Side-chain changes in a minibinder against a pyridoxamine 5'-phosphate oxidase domain protein

The target is a pyridoxamine 5'-phosphate oxidase N-terminal domain-containing protein from a Deltaproteobacteria bacterium.

Target sequence: MNKKIIVWGLFLLCGVTQLQTATAGEGGNVLSDEIKAALKSESYIYVATRRANGEWSTAAPIWFMYDGEAVYFTTEPKSHKARRIQRGSPVRISVGRTDGPTFEGTAQFIKDAETVDRMGTAYSEKYWIAKLGLFRPRSARVTAGKTVAVKVMPGS

Starting binder sequence: MKDKAEIEAGGYKFIFGLKGPNALENVEKAIEKAVSIVDVDDELQDAFMDVLELVSDVNDEEDD

This is the structural model for those sequences.
């Protein structure tokens, strides 16, 4: 009669749930070849976030870095998209045009100086006005609270 | 609703149109012209970066 209790005990003893959570983090989505090609060649992405009513916002243009796995951008700390991401909004990215190749992802704020300064280098390689080293993300802007850096992992 | 941004430097007033799907490219080109005219110190660079980041928010939607 107590086989269900034993099963519950084994289920509770299984720290595998924590290991499964870590393994689930490894199951990131694969971007299509079309989207990857667009991310490598296009200058801008168009970013939408979930509004309070649950609908997608207008997709707005922004500079970005693509590192082969994730998409990164900066935005004003009090912007609509930053506030929505703070509240747990997913992100929808259209590449190159508002009707371009599109994918969804999960967003997180990042503050590590190495990644933000790497974004600055990537921007200098991609955007003409940033090639002089003057107009790019810097970790000092993030530390000063002038901007926030966002990492978007494909898949939601 | 802010359709434009202004930056004063070197005796010039630079005005940036912020609305539209091409606004980021337009601001980028206007900054390219501005830096050919005036010297850019750290403060002016930050102001231009603020305008670049502002484009995305201006073209976003207000929460309900």
């Amino acid at each position: 009669m107590n086989k269900k209790i034993i099963v519950w005990g084994l289920f509770l003893l299984c720290g595998v749930t924590q290991l499964q959570t870590a393994t689930a983090g490894e199951g990131g989505n694969v971007l299509s070849d079309e989207i990857k090609a667009a991310l490598k060649s296009e200058s801008y992405i168009y970013v939408a976030t979930r509004r309070a009513n649950g609908e997608w916002s207008t997709a707005a243009p922004i500079w970005f870095m693509y590192d082969g796995e994730a998409v990164y951008f900066t935005t004003e700390p009090k912007s609509h998209k930053a506030r929505r991401i703070q509240r747990g909004s997913p992100v929808r990215i259209s590449v190159g045009r508002t009707d371009g190749p599109t994918f969804e992802g999960t967003a997180q704020f990042i503050k590590d100086a190495e990644t933000v300064d790497r974004m600055g280098t990537a921007y200098s390689e991609k955007y003409w006005i940033a090639k002089l080293g003057l107009f790019r993300p810097r970790s000092a802007r993030v530390t000063a609270g002038k901007t926030v850096a966002v990492k978007v992992m494909p898949g939601s | 609703m802010k359709d434009k941004a202004e930056i004063e430097a070197g005796g010039y007033k630079f005005i940036f149109g912020l609305k539209g799907p091409n606004a980021l490219e337009n601001v980028e080109k206007a900054i390219e012209k501005a830096v050919s005219i005036v010297d850019v110190d750290d403060e002016l660079q930050d102001a231009f970066m603020d305008v670049l980041e502002l484009v995305s928010d201006v073209n976003d939607e207000e929460d309900d």

Nothing here is measured in a laboratory: every structure and every effect on binding is a computed prediction.

The first variant is Leu52Phe+Asp57His, both in the binder's second helix. Leu52 rests against target Trp63, while Asp57 touches target Ser79, hydrogen-bonds to target His80 and lies near the like charge of target Glu76. The predicted consequence is that binding worsens. The variant has no reliable placement on the target, so contacts cannot tell us why. The starting design remains the parent sequence, the best so far, on which each variant is built and against which it is judged.

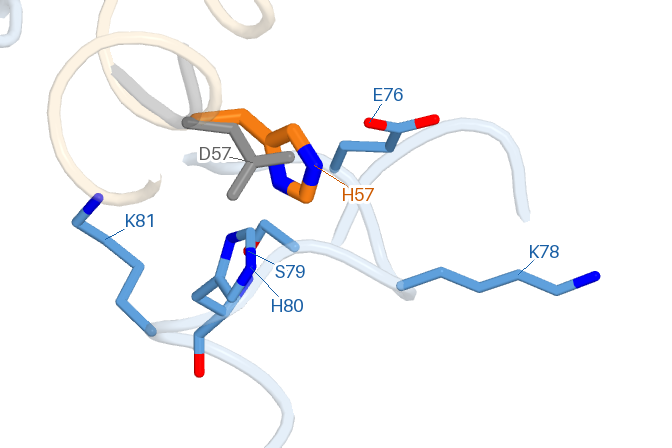
Asp57His overlaid on the parent's pose, with the old side chain gray, the new one orange, and target Glu76, Ser79 and His80 among the residues in blue. The close-ups each come from a single predicted structure, whose polar contacts are dashed; some don't hold up in repeat predictions, and the text doesn't count them.

Now take Leu52Phe alone, which changes only the residue beside target Trp63. This form of the binder is predicted to grip the target less tightly. Phe52 still meets Trp63, but binder Glu28, Val35 and Met49 lose contact with target Ile129, Phe135 and Arg136, respectively. In these surroundings, the larger ring may nudge both helices out of position. The parent sequence stands.

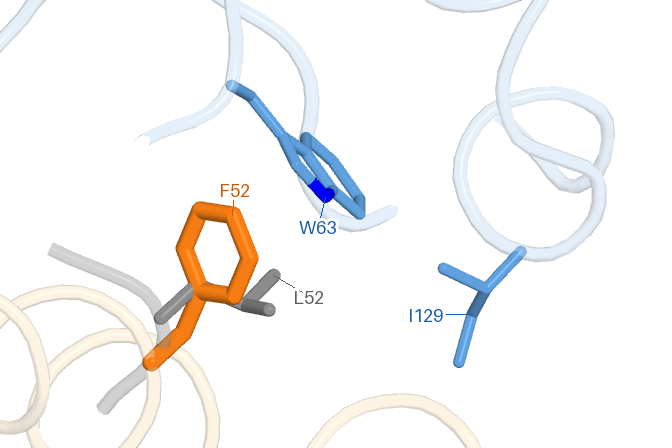
Leu52Phe with target Trp63 and Ile129.

Val35Ala+Leu52Phe+Glu53Leu involves both helices. Val35, in the first, touches target Phe135, and Leu52 touches target Trp63. Glu53 hydrogen-bonds to the target's Thr74 and Thr147, lies against its Thr75 and forms a salt bridge with its Arg141. Built into the parent sequence, these changes tighten predicted binding. Leu53 lies along target Thr74, Thr75, Glu76 and Thr147, Phe52 reaches both Trp63 and Phe135, and Ala35 only grazes target Leu134. Leucine plausibly suits the threonine methyl groups, and a smaller residue at 35 may let Phe52 reach Phe135, but no single change can be credited. All three are carried forward.

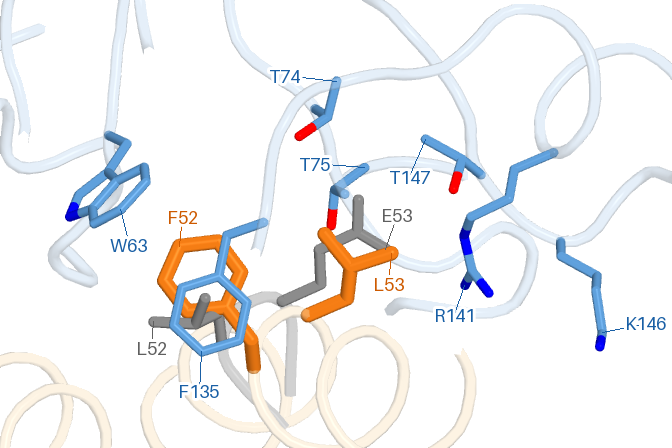
Glu53Leu and Leu52Phe with target Trp63, Thr74, Thr75, Phe135 and Thr147.

Ala35Gly+Glu61Ala trims two marginal contacts: Ala35 brushes target Leu134, and Glu61, in the binder's tail loop, brushes target His80. With these changes, the binder is expected to bind much less tightly, and no dependable complex emerges. Such light contacts do not explain so large a loss, although glycine may destabilize the first helix and alanine removes a negative charge near a basic part of the target. Neither change is kept.

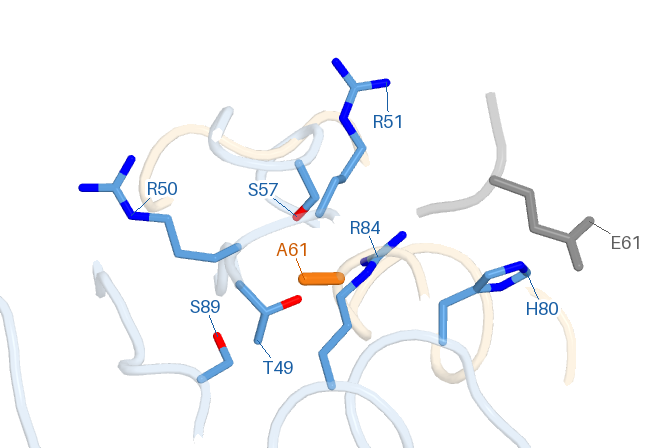
Glu61Ala overlaid on the parent's pose, with target Arg51, Ser57, His80 and Arg84.

Val40Leu+Phe52Trp+Asp57Tyr enlarges three side chains. Val40, in the loop between the helices, just reaches target Leu134. Phe52 contacts target Trp63 and Phe135, and Asp57 contacts target Ser79 and His80. The computed result is that binding worsens sharply, leaving the binder's position uncertain. The large rings at 52 and 57 may not fit, though the three effects cannot be separated. The parent sequence is unchanged.

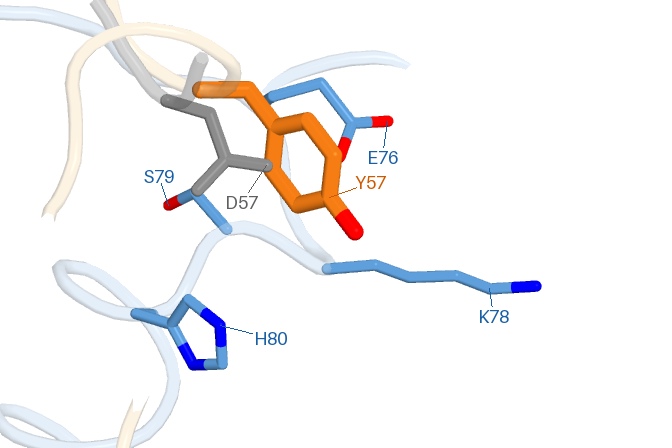
Asp57Tyr with target Glu76, Lys78, Ser79 and His80.

Ala35Pro replaces the first-helix alanine at the edge of target Leu134. The proline form is predicted to hold the target less tightly. Pro35 makes no consistent contact, and binder Gln45 loses its hydrogen bond to the backbone of target Gly133, although other contacts appear, including binder Val27 against target Phe135. Proline lacks the backbone hydrogen a helix needs, so it probably distorts this one and shifts the interface. Alanine stays.

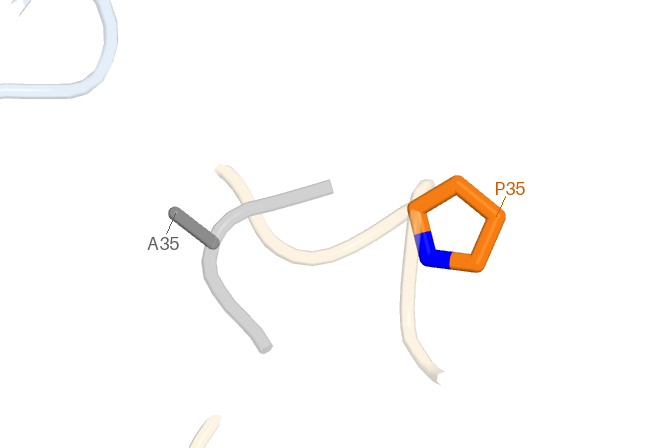
Ala35Pro with the parent overlaid on the variant's pose, and no target residue near enough to draw.

In Leu24Gln+Glu28Phe+Asp63Glu, two changes fall in the first helix and one in the tail. Leu24 sits against target Tyr44, Pro61 and Ile62, Glu28 hydrogen-bonds to target Tyr44 and Trp63, and Asp63 skims target Arg51. Introduced into the parent sequence, the changes greatly loosen predicted binding, and no convincing arrangement is found. A likely reading is that glutamine weakens a hydrophobic contact while phenylalanine cannot accept glutamate's hydrogen bonds. The variant is dropped.

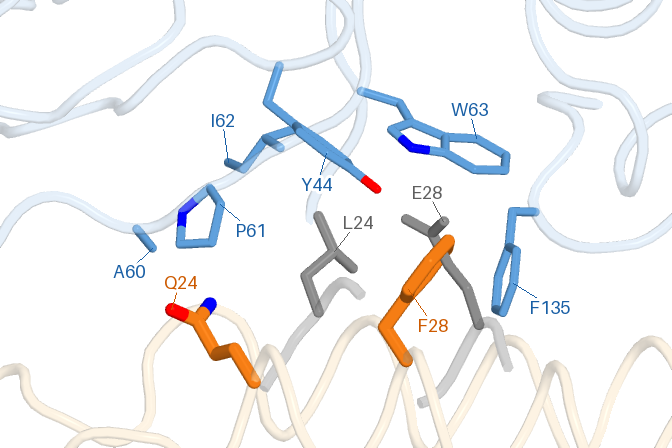
Glu28Phe and Leu24Gln with target Tyr44, Pro61, Ile62 and Trp63.

Phe52Asp+Asp63Glu pairs the same tail change near target Arg51 with replacement of the ring that meets target Trp63 and Phe135. With this pair, the binder is expected to bind far less tightly. Its contacts cannot be assigned, but burying a small charged group against two aromatic rings would be costly. That makes Asp52 the likelier cause, though it is not tested alone. The parent sequence is retained.

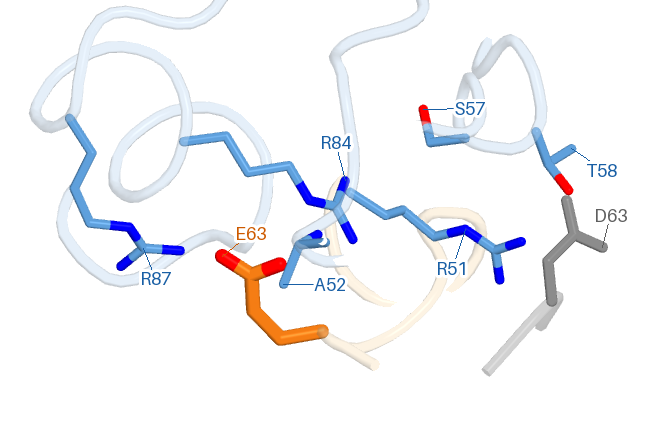
Asp63Glu overlaid on the parent's pose, with target Arg51, Arg84 and Arg87.

Asp60Glu lengthens a tail residue that forms salt bridges with target Lys81 and Arg84. The predicted consequence is that binding improves. Glu60 keeps both salt bridges and now also lies against Lys81, while binder Gln45 gains a hydrogen bond to target Arg138. The extra methylene probably lets the same charge reach its partners more comfortably and adds some packing. Glu60 joins the parent sequence.

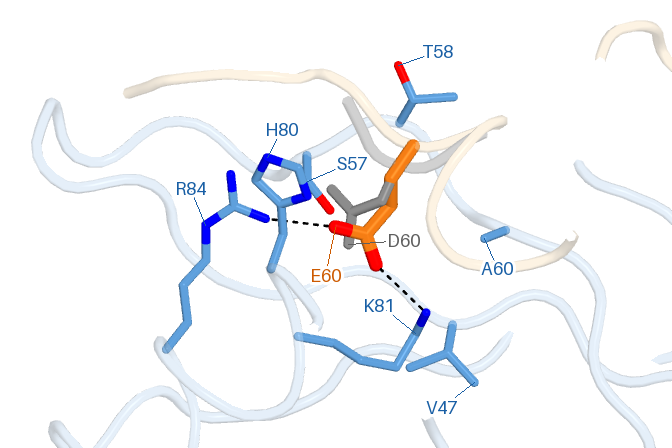
Asp60Glu with target His80, Lys81 and Arg84.

Glu28Tyr+Gln45Met alters a polar contact in each helix. Glu28 hydrogen-bonds to target Tyr44 and Trp63 and touches target Ile129, while Gln45 bonds to target Arg138 and the backbone of target Gly133. This form is predicted to grip the target far less tightly, with no well-defined binding position. Methionine cannot reproduce glutamine's hydrogen bonds, and tyrosine may be too bulky at 28. Either could be responsible, and neither is kept.

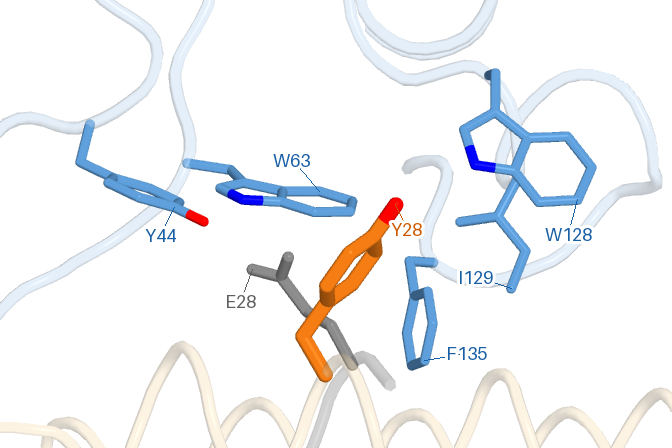
Glu28Tyr with target Tyr44, Trp63 and Ile129.

Asp57Trp replaces the second-helix residue that touches target Ser79 and hydrogen-bonds to both the backbone and side chain of target His80. Placed in the parent sequence, it greatly loosens modelled binding. No trustworthy structure results, but the likely problem is that aspartate's hydrogen bonds are traded for a ring too large for the space beside this target loop. The change is discarded.

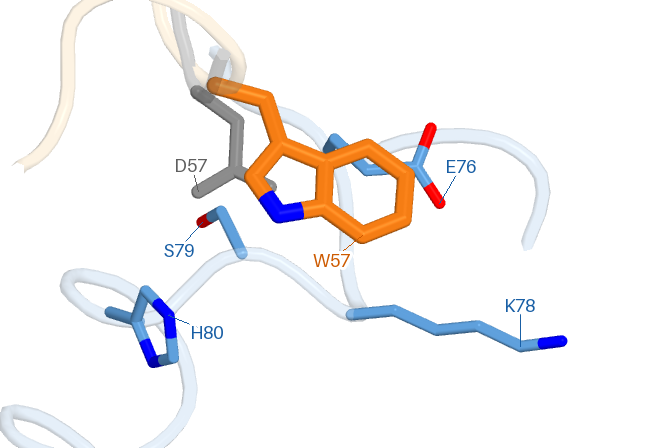
Asp57Trp with target Glu76, Lys78, Ser79 and His80.

Phe52Trp+Glu60Trp puts tryptophan in two different settings. Phe52 lies against the target's aromatic Trp63 and Phe135, whereas Glu60 pairs with its basic Lys81 and Arg84. With both changes, the binder is expected to bind much more weakly, and its placement is unresolved. Trp60 cannot form salt bridges, and Trp52 may overfill its site. The parent sequence stands.

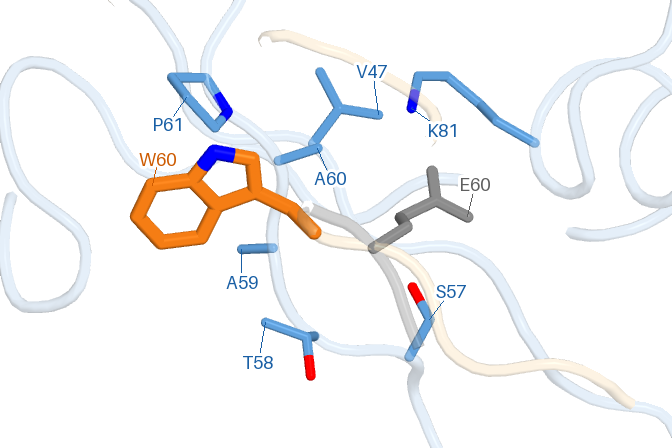
Glu60Trp with target Ser57, Thr58, Ala60 and Lys81.

Glu60Leu+Glu61Phe makes two neighboring tail residues hydrophobic. Glu60 pairs with target Lys81 and Arg84, and in the current parent Glu61 touches target Ser57 and Thr58, hydrogen-bonding to the latter's backbone. The computed effect is that binding worsens greatly, without a clear bound arrangement. This basic, polar patch probably offers hydrophobic side chains little to make up for the lost charges. Both glutamates stay.

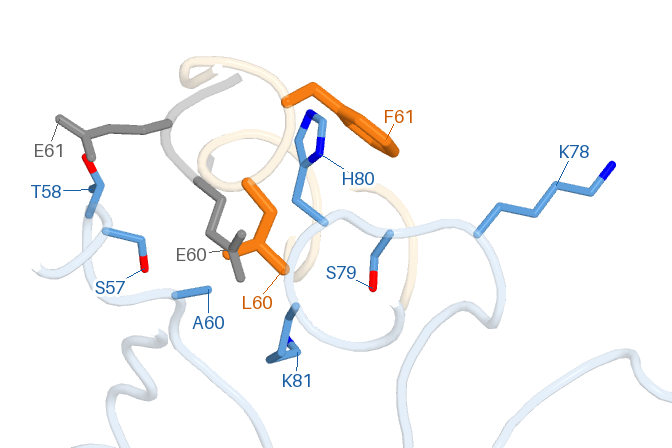
Glu60Leu and Glu61Phe with target Ser57, Thr58, His80 and Lys81.

Glu28Asp+Leu53Glu shortens the acid that bonds to target Tyr44 and Trp63, and restores glutamate where Leu53 lies along target Thr74, Thr75, Glu76 and Thr147. This form is predicted to hold the target much less tightly and cannot be positioned reliably. Aspartate may fall short of its hydrogen-bond partners, while Glu53 would trade hydrophobic packing for a like charge near Glu76. Neither change is carried forward.

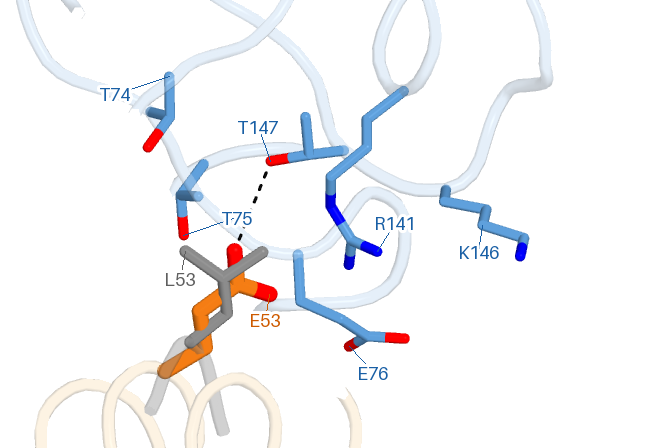
Leu53Glu with target Thr74, Thr75, Glu76 and Thr147.

Glu28Asn+Ile31Gln puts two amides in the first helix, where Glu28 bonds to target Tyr44 and Trp63 and Ile31 leans on target Phe135. Made in the parent sequence, these changes loosen predicted binding severely. The new contacts are uncertain, but asparagine is shorter than glutamate and uncharged, and glutamine is probably a poorer partner for Phe135 than isoleucine. The variant is set aside.

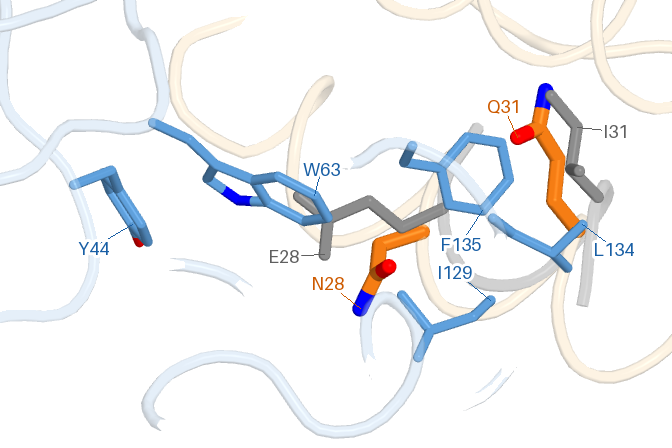
Glu28Asn and Ile31Gln with target Tyr44, Trp63 and Phe135.

Glu32Leu+Asp57His removes an acid from each helix. Glu32 hydrogen-bonds to target Trp128 and touches target Ile129, while Asp57 touches target Ser79 and bonds to target His80. With this pair, the binder is expected to bind more tightly. Leu32 now rests on Trp128, and His57 on target Lys78 and Ser79. Binder Asp50 gains a salt bridge to target Lys146, and binder Glu60 gains a bond to the His80 backbone while losing its salt bridge to target Arg84. Leucine plausibly suits the tryptophan ring, and histidine may fit where tryptophan is too large. Asp57His also appears in the weaker first variant, however, so its own contribution is uncertain. Both changes are kept.

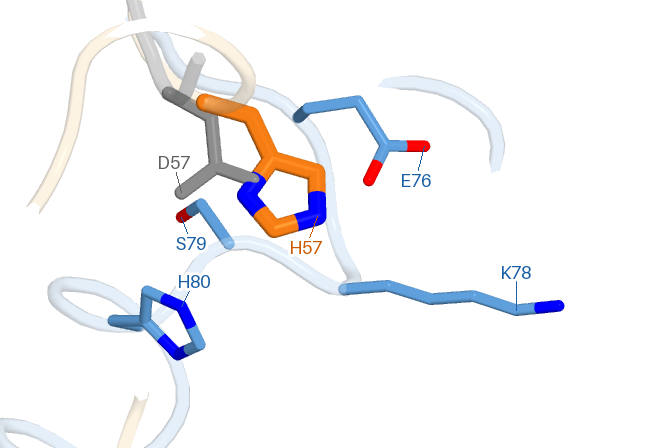
Asp57His with target Glu76, Lys78, Ser79 and His80.

The best design overall carries Glu32Leu+Val35Ala+Leu52Phe+Glu53Leu+Asp57His+Asp60Glu. Its interface is modelled with confidence, and it is predicted to bind far better than the starting design.

Final binder sequence: MKDKAEIEAGGYKFIFGLKGPNALENVEKAILKAASIVDVDDELQDAFMDVFLLVSHVNEEEDD

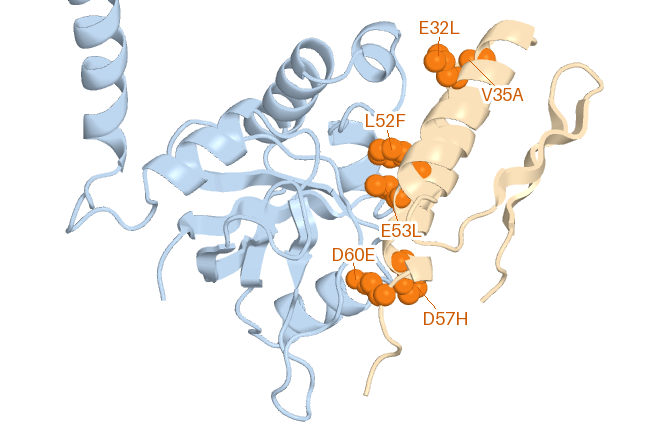
The whole final complex, with the target pale blue, the binder pale orange, and side chains that differ from the start as orange spheres.

Taken together, the predictions favor a binder that covers the target's aromatic residues with hydrophobic side chains: Leu24 on target Tyr44, Ile31 and Met49 on target Phe135, Leu32 on target Trp128, and Phe52 on target Trp63 and Phe135. Leu53 extends this surface across target Thr74, Thr75 and Thr147. Context matters, since Phe52 is favored together with Ala35 and Leu53 but disfavored alone. Within this face, position 28 appears to need glutamate to bond with target Tyr44 and Trp63. Every variant replacing it fares far worse, though each also carries another change.

Around that core, the predictions favor acids facing the target's basic residues. In the final design, binder Asp46 and Asp50 pair with target Arg141 and Lys146, and the tail's Glu60, Glu61 and Asp63 pair with target Lys81, Arg51 and Arg84, respectively. Glutamate is preferred to aspartate at 60.

The predictions argue directly against proline at binder position 35 and tryptophan at 57. With less certainty, because the changes come in combinations, they also disfavor glycine at 35, tyrosine at 57, tryptophan or aspartate at 52, methionine at 45, polar replacements at 24, 31 and 53, and loss of the acids at 60 and 61.